Researcher: The target is a DUF35 domain-containing protein from Halomonas.

Target sequence: MALTKQIDTQKVDRQFEGEVYVAGVEGPEWLMQHHVWSLYLISAKGNLRVFLTDRHAAEEGVPKMGQRLKVTVRWANFVSQKLCFITRYEVLGE

Starting minibinder: MSESLFNQLVTDGFSYVFKKVKSEEEVERVIEEKRDDLLEMMNRFAEKEGEPPVTDSEFEKILERLKILLKLYAADKRKRRESQ

Predicted starting complex, target first:
């Protein structure tokens, strides 16, 4: 399982997808003007902290520690940095 | 320790050891084998972040969380093998 490096689709934003395990969940908290959850994701190639908006979580739920997911993650520009957001996820397994 | 530092240390610890875990039953053994390495790694990260070294109490909480996660991981792998 690995967080797939994104094929370069857009200069501003990149998307990629892969299978991950959820090592931690915290939130919700304010990130600028967004109310977000933080997910700590593990793949064979590395760790990644991503955000899930509270709006998205209200519609699909918040992933739980120990779940295996197929995620789509997008890099978003915030001021002087890029932050990772889940745009779609699916809980895998039973 | 802050919630985010705790989660980051747990995440890094998991990444460090998970490939060595083949079954639920060996999780505690793997953690004990790597205990010193895990503490050293976590203290290096804390120092880089400007945080004090991980206390014994904090480290034990991190290890307990790691045991839970590794057992879930190993159980998931077992179920996937059994469903083939």
């Amino acid at each position: 399982m690995a967080l797939t490096k994104q094929i370069d689709t857009q200069k501003v934003d990149r998307q990629f997808e892969g299978e991950v395990y959820v090592a931690g969940v915290e939130g919700p908290e304010w990130l600028m003007q967004h109310h977000v959850w933080s997910l700590y994701l593990i793949s064979a190639k590395g760790n990644l902290r991503v955000f899930l908006t509270d709006r998205h979580a209200a519609e699909e739920g918040v992933p739980k520690m120990g779940q295996r997911l197929k995620v789509t993650v997008r890099w978003a520009n915030f001021v002087s940095q890029k932050l990772c957001f889940i745009t779609r996820y699916e809980v895998l397994g039973e | 320790m802050s919630e985010s530092l705790f989660n980051q240390l747990v995440t890094d610890g998991f990444s460090y050891v998970f490939k060595k875990v083949k079954s639920e039953e060996e999780v505690e053994r793997v953690i004990e084998e790597k205990r010193d390495d895990l503490l050293e790694m976590m203290n290096r990260f804390a120092e880089k972040e400007g945080e004090p070294p991980v206390t014994d109490s904090e480290f034990e909480k991190i290890l307990e969380r790691l045991k839970i996660l590794l057992k879930l991981y190993a159980a998931d792998k077992r179920k996937r093998r059994e469903s083939q």

Modeller: All structures and binding changes here are computed predictions, unconfirmed by measurement.

Researcher: With the starting binder as the reference, what do Arg65 to Leu and Arg80 to Ala do to affinity?

Modeller: They lower predicted affinity sharply. Both are in the binder's third helix, where Arg65 rests against target Met65, and Arg80 hydrogen-bonds to target Tyr21 near the like-charged Arg68. Alanine cannot make that side-chain bond, and the variant has no reliable placement.

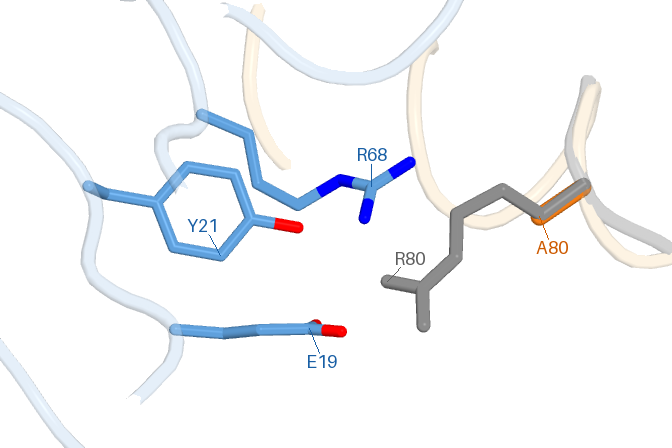
Arg80 to Ala, overlaid on the reference pose near target Glu19, Tyr21 and Arg68, with the old side chain gray, the new orange and target residues blue. These views use one predicted model apiece and draw its polar contacts as dashes; the text goes by what most predictions agree on, which may be fewer bonds.

Researcher: Do Ser15 to Glu and Tyr73 to Leu make it a weaker binder?

Modeller: Yes, much weaker in the prediction. Ser15, in the first helix, hydrogen-bonds to target Asn47, while Tyr73, in the third, lies against target Tyr21. Added charge and a lost aromatic ring are both suspects, but the new pose is too uncertain to tell.

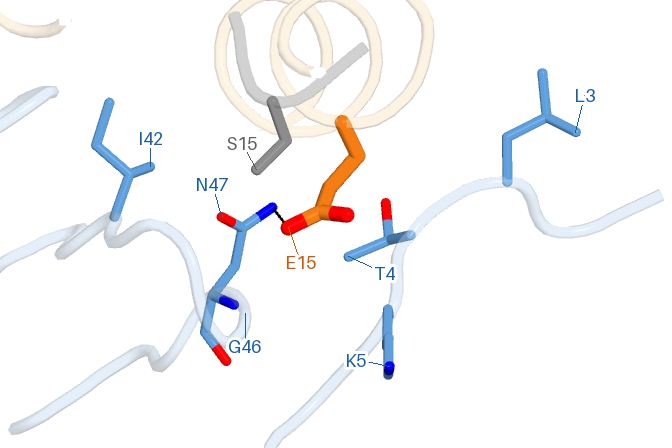
Ser15 to Glu, with target residues including Ile42, Gly46 and Asn47.

Researcher: Does Ser4 to Ile with Arg65 to Ser enhance binding?

Modeller: No, it greatly reduces predicted binding, and no dependable pose emerges. Ser4, early in the first helix, makes a backbone hydrogen bond to target Glu26. Isoleucine might crowd that spot, while serine at 65 may be too short to reach target Met65.

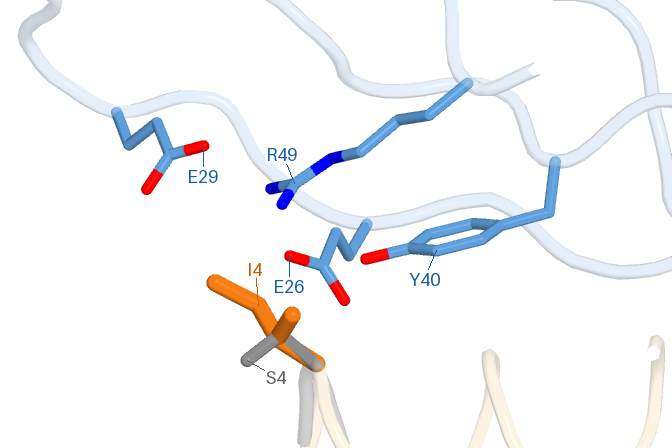
Ser4 to Ile, overlaid on the reference pose near target Glu26, Tyr40 and Arg49.

Researcher: Do Arg65 to Ile and Tyr73 to Ile leave binding intact?

Modeller: No, they are predicted to impair it badly. The original residues meet target Met65 and Tyr21, respectively, and the variant cannot be placed reliably. Isoleucine is hydrophobic, but probably lacks the reach of either.

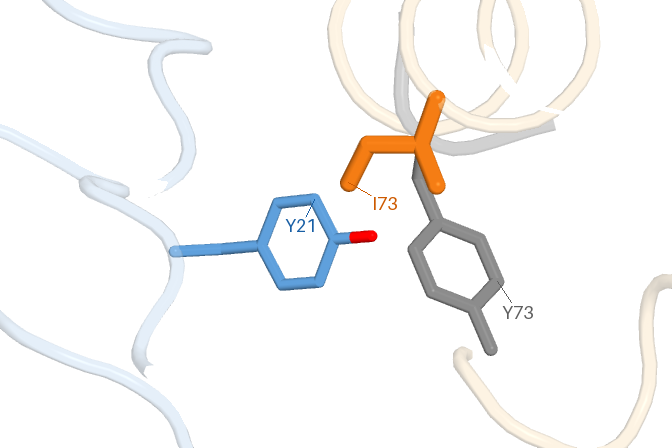
Tyr73 to Ile, overlaid on the reference pose beside target Tyr21.

Researcher: Imagine changing only Leu69 to Gly and Arg80 to Met. How would affinity compare?

Modeller: Expected affinity is far below the reference. Leu69, in the third helix, sits against target Ala23 and Met65. Glycine removes that side chain and tends to loosen helices, while methionine lacks Arg80's hydrogen-bonding group. The resulting pose is uncertain.

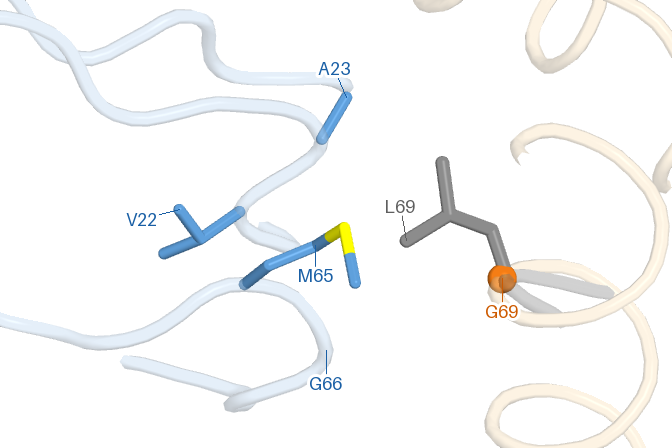
Leu69 to Gly, overlaid on the reference pose near target Ala23, Met65 and Gly66.

Researcher: Is the version with Lys19 to Arg and Ile68 to Phe a better binder?

Modeller: No, it is predicted to be far poorer. In the first helix, Lys19 has no steady contact, and arginine only grazes target Ala44. In the third, Ile68 skims target Met65, whereas phenylalanine settles against Met65 and Gly66. Other contacts form, but binder Thr11 leaves target Ala23 and Leu69 leaves Met65. These mixed shifts don't explain so large a drop.

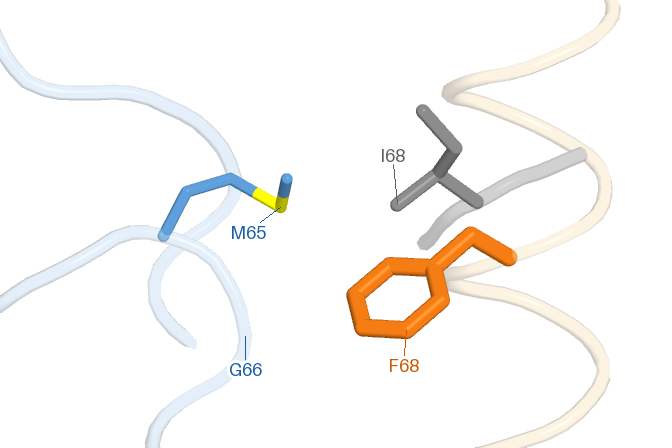
Ile68 to Phe, with target Met65 and Gly66.

Researcher: What do Glu3 to Asn and Leu72 to Tyr do to affinity?

Modeller: They lower it steeply in the prediction. Glu3, near the binder's amino terminus, lies against target Glu26. Asparagine removes the like charge but hardly reaches that residue. Tyr72, in the third helix, makes fuller contact with target Gly66 than leucine does. The contacts leave the size of the loss unexplained.

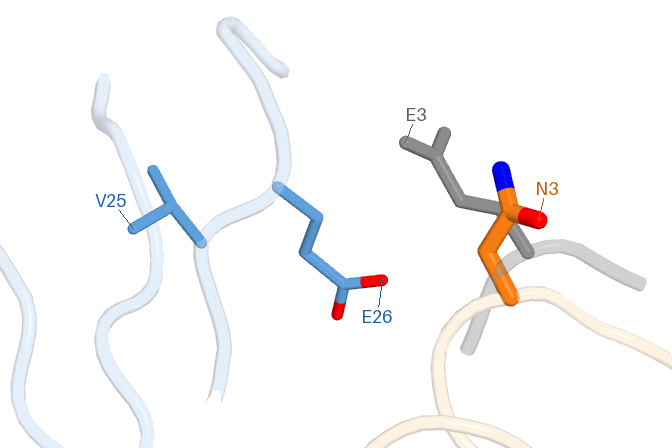
Glu3 to Asn, with target Val25 and Glu26.

Researcher: Do Asn7 to Ser and Leu69 to Ile weaken the binder?

Modeller: Yes, predicted binding is much weaker, with no trustworthy pose. Asn7, in the first helix, hydrogen-bonds to target Glu26 and leans on Tyr40, and serine may be too short for both. Isoleucine branches closer to the backbone than leucine, perhaps fitting target Ala23 less well.

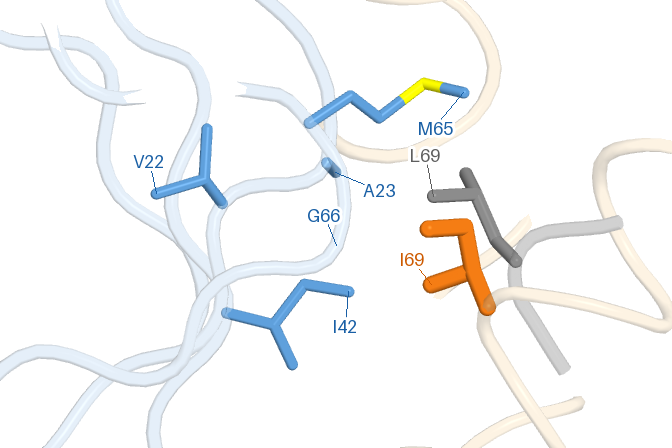
Leu69 to Ile, with target residues including Ala23, Ile42 and Met65.

Researcher: Does Thr11 to Ala with Phe14 to Trp enhance binding?

Modeller: No, computed binding falls heavily. In the first helix, Thr11 nestles among target Ala23, Tyr40, Ile42 and Asn47, and Phe14 covers Ile42. One side chain shrinks and the other grows, possibly beyond the available room, but no reliable pose shows which matters.

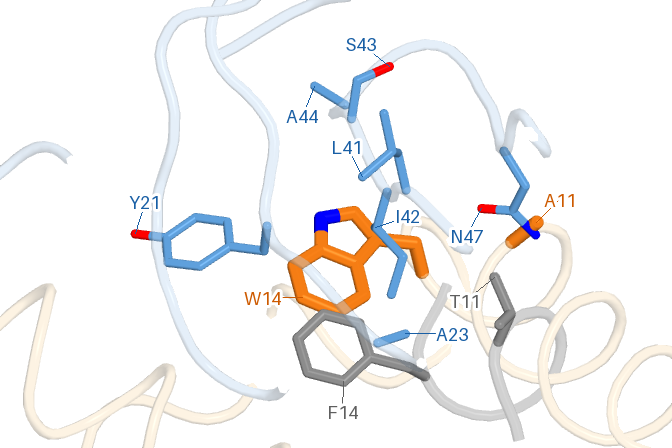
Thr11 to Ala and Phe14 to Trp, overlaid on the reference pose near target Ala23, Ile42 and Asn47.

Researcher: Do Tyr73 to Phe and Arg80 to Asp leave binding intact?

Modeller: No, they impair predicted binding. Phe73 keeps the ring but only brushes target Tyr21. Aspartate would seem to suit target Arg68, yet it scarcely reaches it, and Arg80's hydrogen bond to Tyr21 is gone. Gains elsewhere, including binder Phe18 against target Ala44, apparently don't compensate.

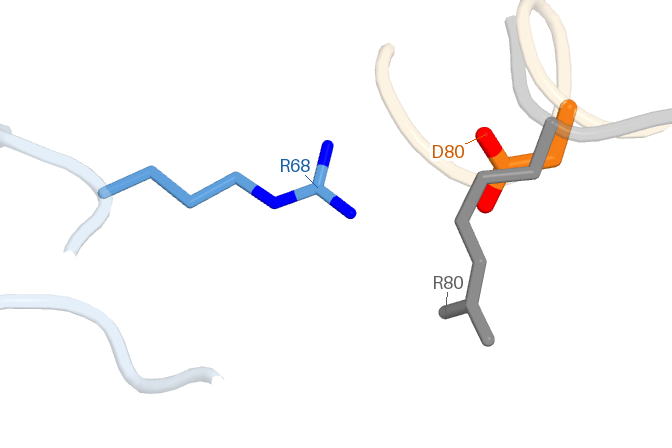
Arg80 to Asp beside target Arg68, with the earlier binder overlaid on the new pose.

Researcher: Suppose the only differences are Glu3 to Ser and Ile68 to Val. How does affinity compare?

Modeller: Predicted affinity is lower than the reference. Ser3 replaces a like-charge pairing with a hydrogen bond to target Glu26, and Val68, like isoleucine, just grazes target Met65. However, binder Asp76 no longer fits closely against target Tyr21 and Arg68, which may outweigh the new bond.

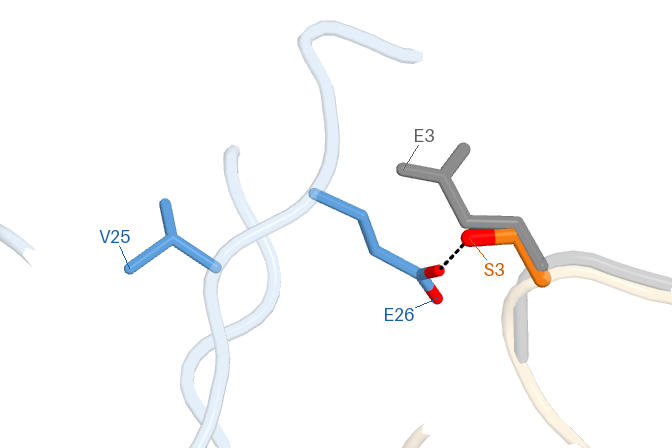
Glu3 to Ser, with target Val25 and Glu26.

Researcher: Is the version with Leu69 to Glu and Arg80 to Met a better binder?

Modeller: No, it is expected to be much poorer, and it docks differently. Glu69 hydrogen-bonds to target Tyr40 and Asn47, abandoning leucine's nonpolar partners. Met80 leaves target Tyr21 for a largely hydrophobic patch including Leu31, Phe51 and Phe78. These contacts belong to another pose and don't reinforce the original.

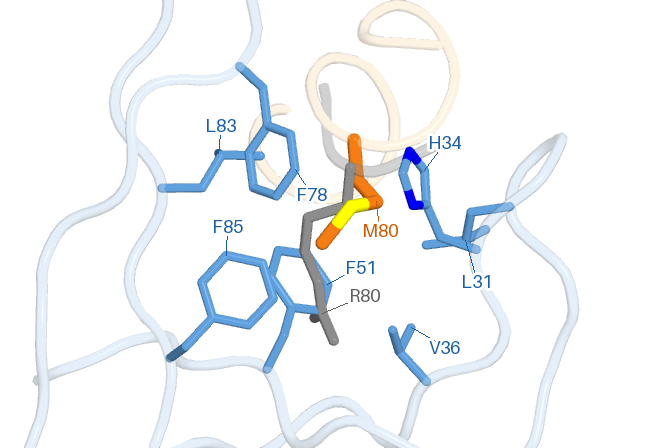
Arg80 to Met near target Leu31, Phe51, Phe78 and Phe85, with the earlier binder overlaid on the new pose.

Researcher: What do Lys19 to Glu and Arg80 to Leu do to affinity?

Modeller: They cut predicted affinity sharply and leave the placement unresolved. Lys19 has no steady contact to lose, though reversing its charge could still matter. Leucine cannot reproduce Arg80's hydrogen bond to target Tyr21, which offers a more direct possible cause.

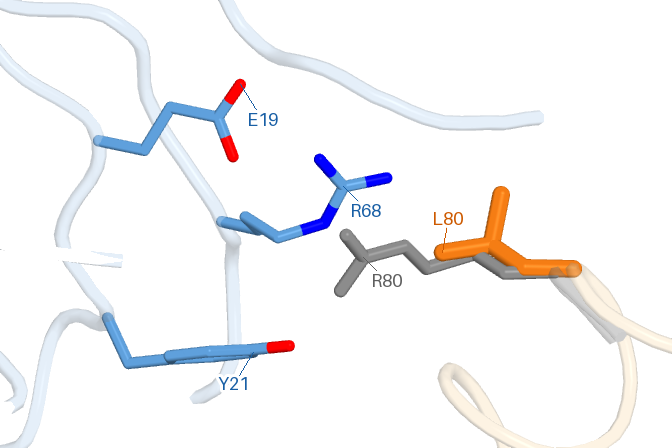
Arg80 to Leu, overlaid on the reference pose near target Glu19, Tyr21 and Arg68.

Researcher: Do Thr11 to Ala and Ile68 to Phe make it a weaker binder?

Modeller: Not weaker; it is predicted to be stronger, and becomes the reference. Ala11 gives up threonine's wider contacts but stays against target Asn47 and gains a backbone hydrogen bond to it. Binder Gln8 now bonds to Asn47 too, and Phe68 rests on target Met65. Perhaps alanine lets the first helix settle closer. Each substitution fared badly with a different partner earlier, so the credit belongs to the pair.

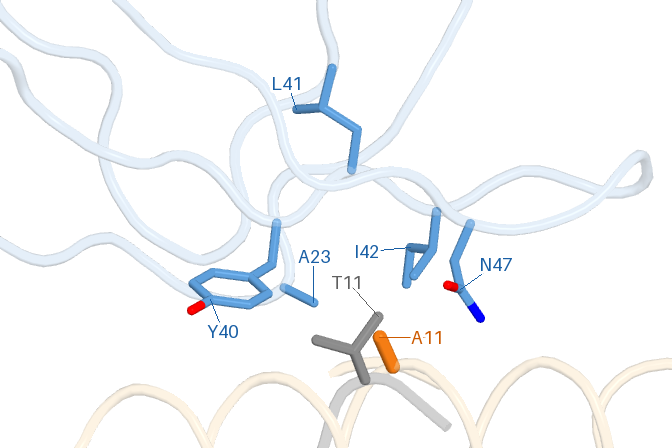
Thr11 to Ala, with target residues including Tyr40, Ile42 and Asn47.

Researcher: On that new reference, does Leu69 to Asn with Arg80 to Asn enhance binding?

Modeller: No, modelled binding drops greatly, without a credible pose. In this reference, Arg80 forms a salt bridge with target Glu19, which neutral asparagine cannot make. Asn69 also puts a polar amide where leucine meets target Ala23 and Met65.

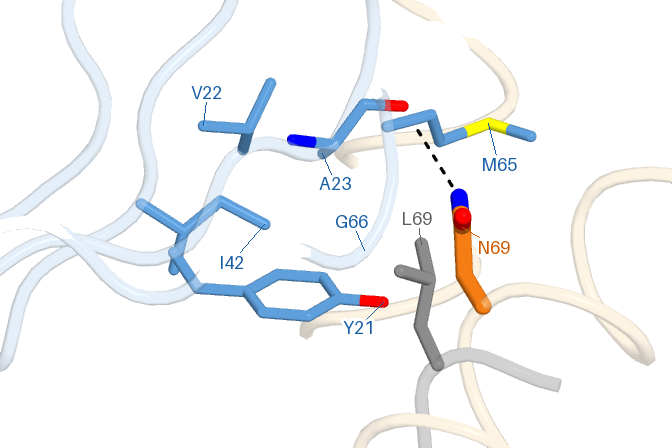
Leu69 to Asn, with target residues including Ala23, Ile42 and Met65.

Researcher: Do Ser4 to Pro and Leu69 to Ile leave binding intact?

Modeller: No, predicted binding suffers severely. Pro4 touches target Glu26 but loses the backbone hydrogen bond, plausibly because proline has no amide hydrogen. Ile69 keeps target Met65 but loses Ala23, suggesting that shape matters here as well as hydrophobicity.

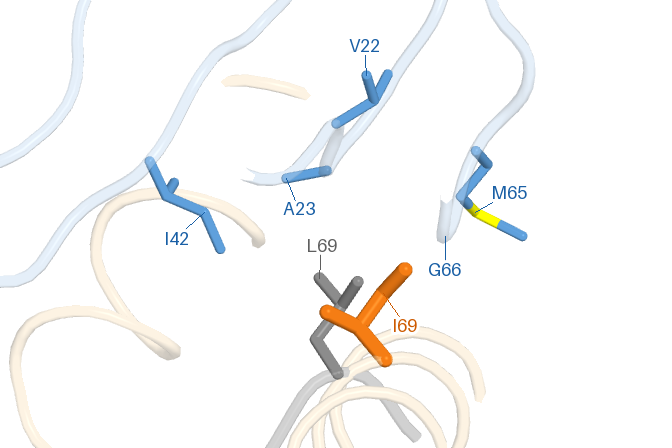
Leu69 to Ile, with target residues including Val22, Ala23 and Met65.

Researcher: Imagine changing only Glu3 to Ala and Ser15 to Thr. How would affinity compare?

Modeller: Predicted affinity is higher, so both are carried forward. Ala3 stays against target Glu26 without the like charge, and Thr15 preserves the hydrogen bond to target Asn47. Binder Leu69 shifts from target Met65 to Ile42. Less repulsion may help, but asparagine and serine also removed that charge in variants that fared worse, so it cannot be the whole explanation.

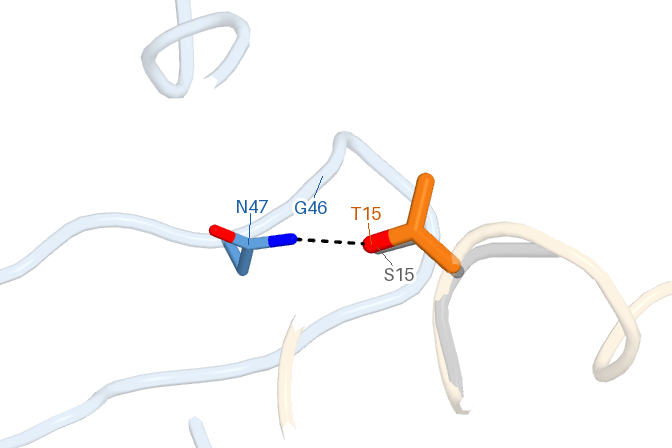
Ser15 to Thr, with target Gly46 and Asn47.

Researcher: Which design is best overall?

Modeller: The one combining Glu3 to Ala, Thr11 to Ala, Ser15 to Thr and Ile68 to Phe. It is predicted to bind far better than the start, with a confidently modelled interface.

Final sequence: MSASLFNQLVADGFTYVFKKVKSEEEVERVIEEKRDDLLEMMNRFAEKEGEPPVTDSEFEKILERLKFLLKLYAADKRKRRESQ

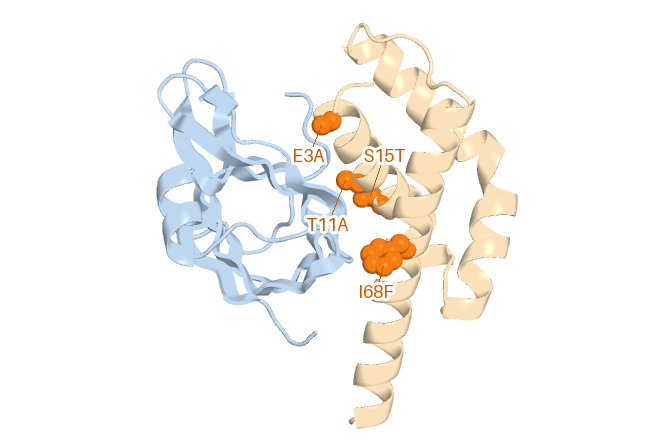
The final complex, with the target pale blue, the binder pale orange and side chains that differ from the start as orange spheres.

Researcher: What does this target want from a binder?

Modeller: The predictions favor polar anchors flanking a nonpolar patch, though paired substitutions make each position's role an inference.

In the first helix, they favor a small, neutral Ala3 beside target Glu26, with hydrogen bonds to that glutamate from Ser4's backbone and Asn7. Target Asn47 gathers hydrogen bonds from Gln8, Asp12, the backbone of the small Ala11, and a hydroxyl-bearing residue at 15. Phe14 and Phe18 cover target Ile42 and Ala44.

In the third helix, they favor Phe68 against target Met65, Leu69 against Ala23 and Ile42, and Leu72 against Gly66. The long Arg65 hydrogen-bonds to target Ala23's backbone. Asp76 bonds to target Tyr21 and pairs with Arg68, while Arg80 pairs with Glu19.

They argue against proline at 4, bulkier tryptophan at 14, acid at 15, and replacing Arg65, Leu69, Tyr73 or Arg80. Even Arg80, despite its like-charged neighbor on the target, is favored over every alternative tried.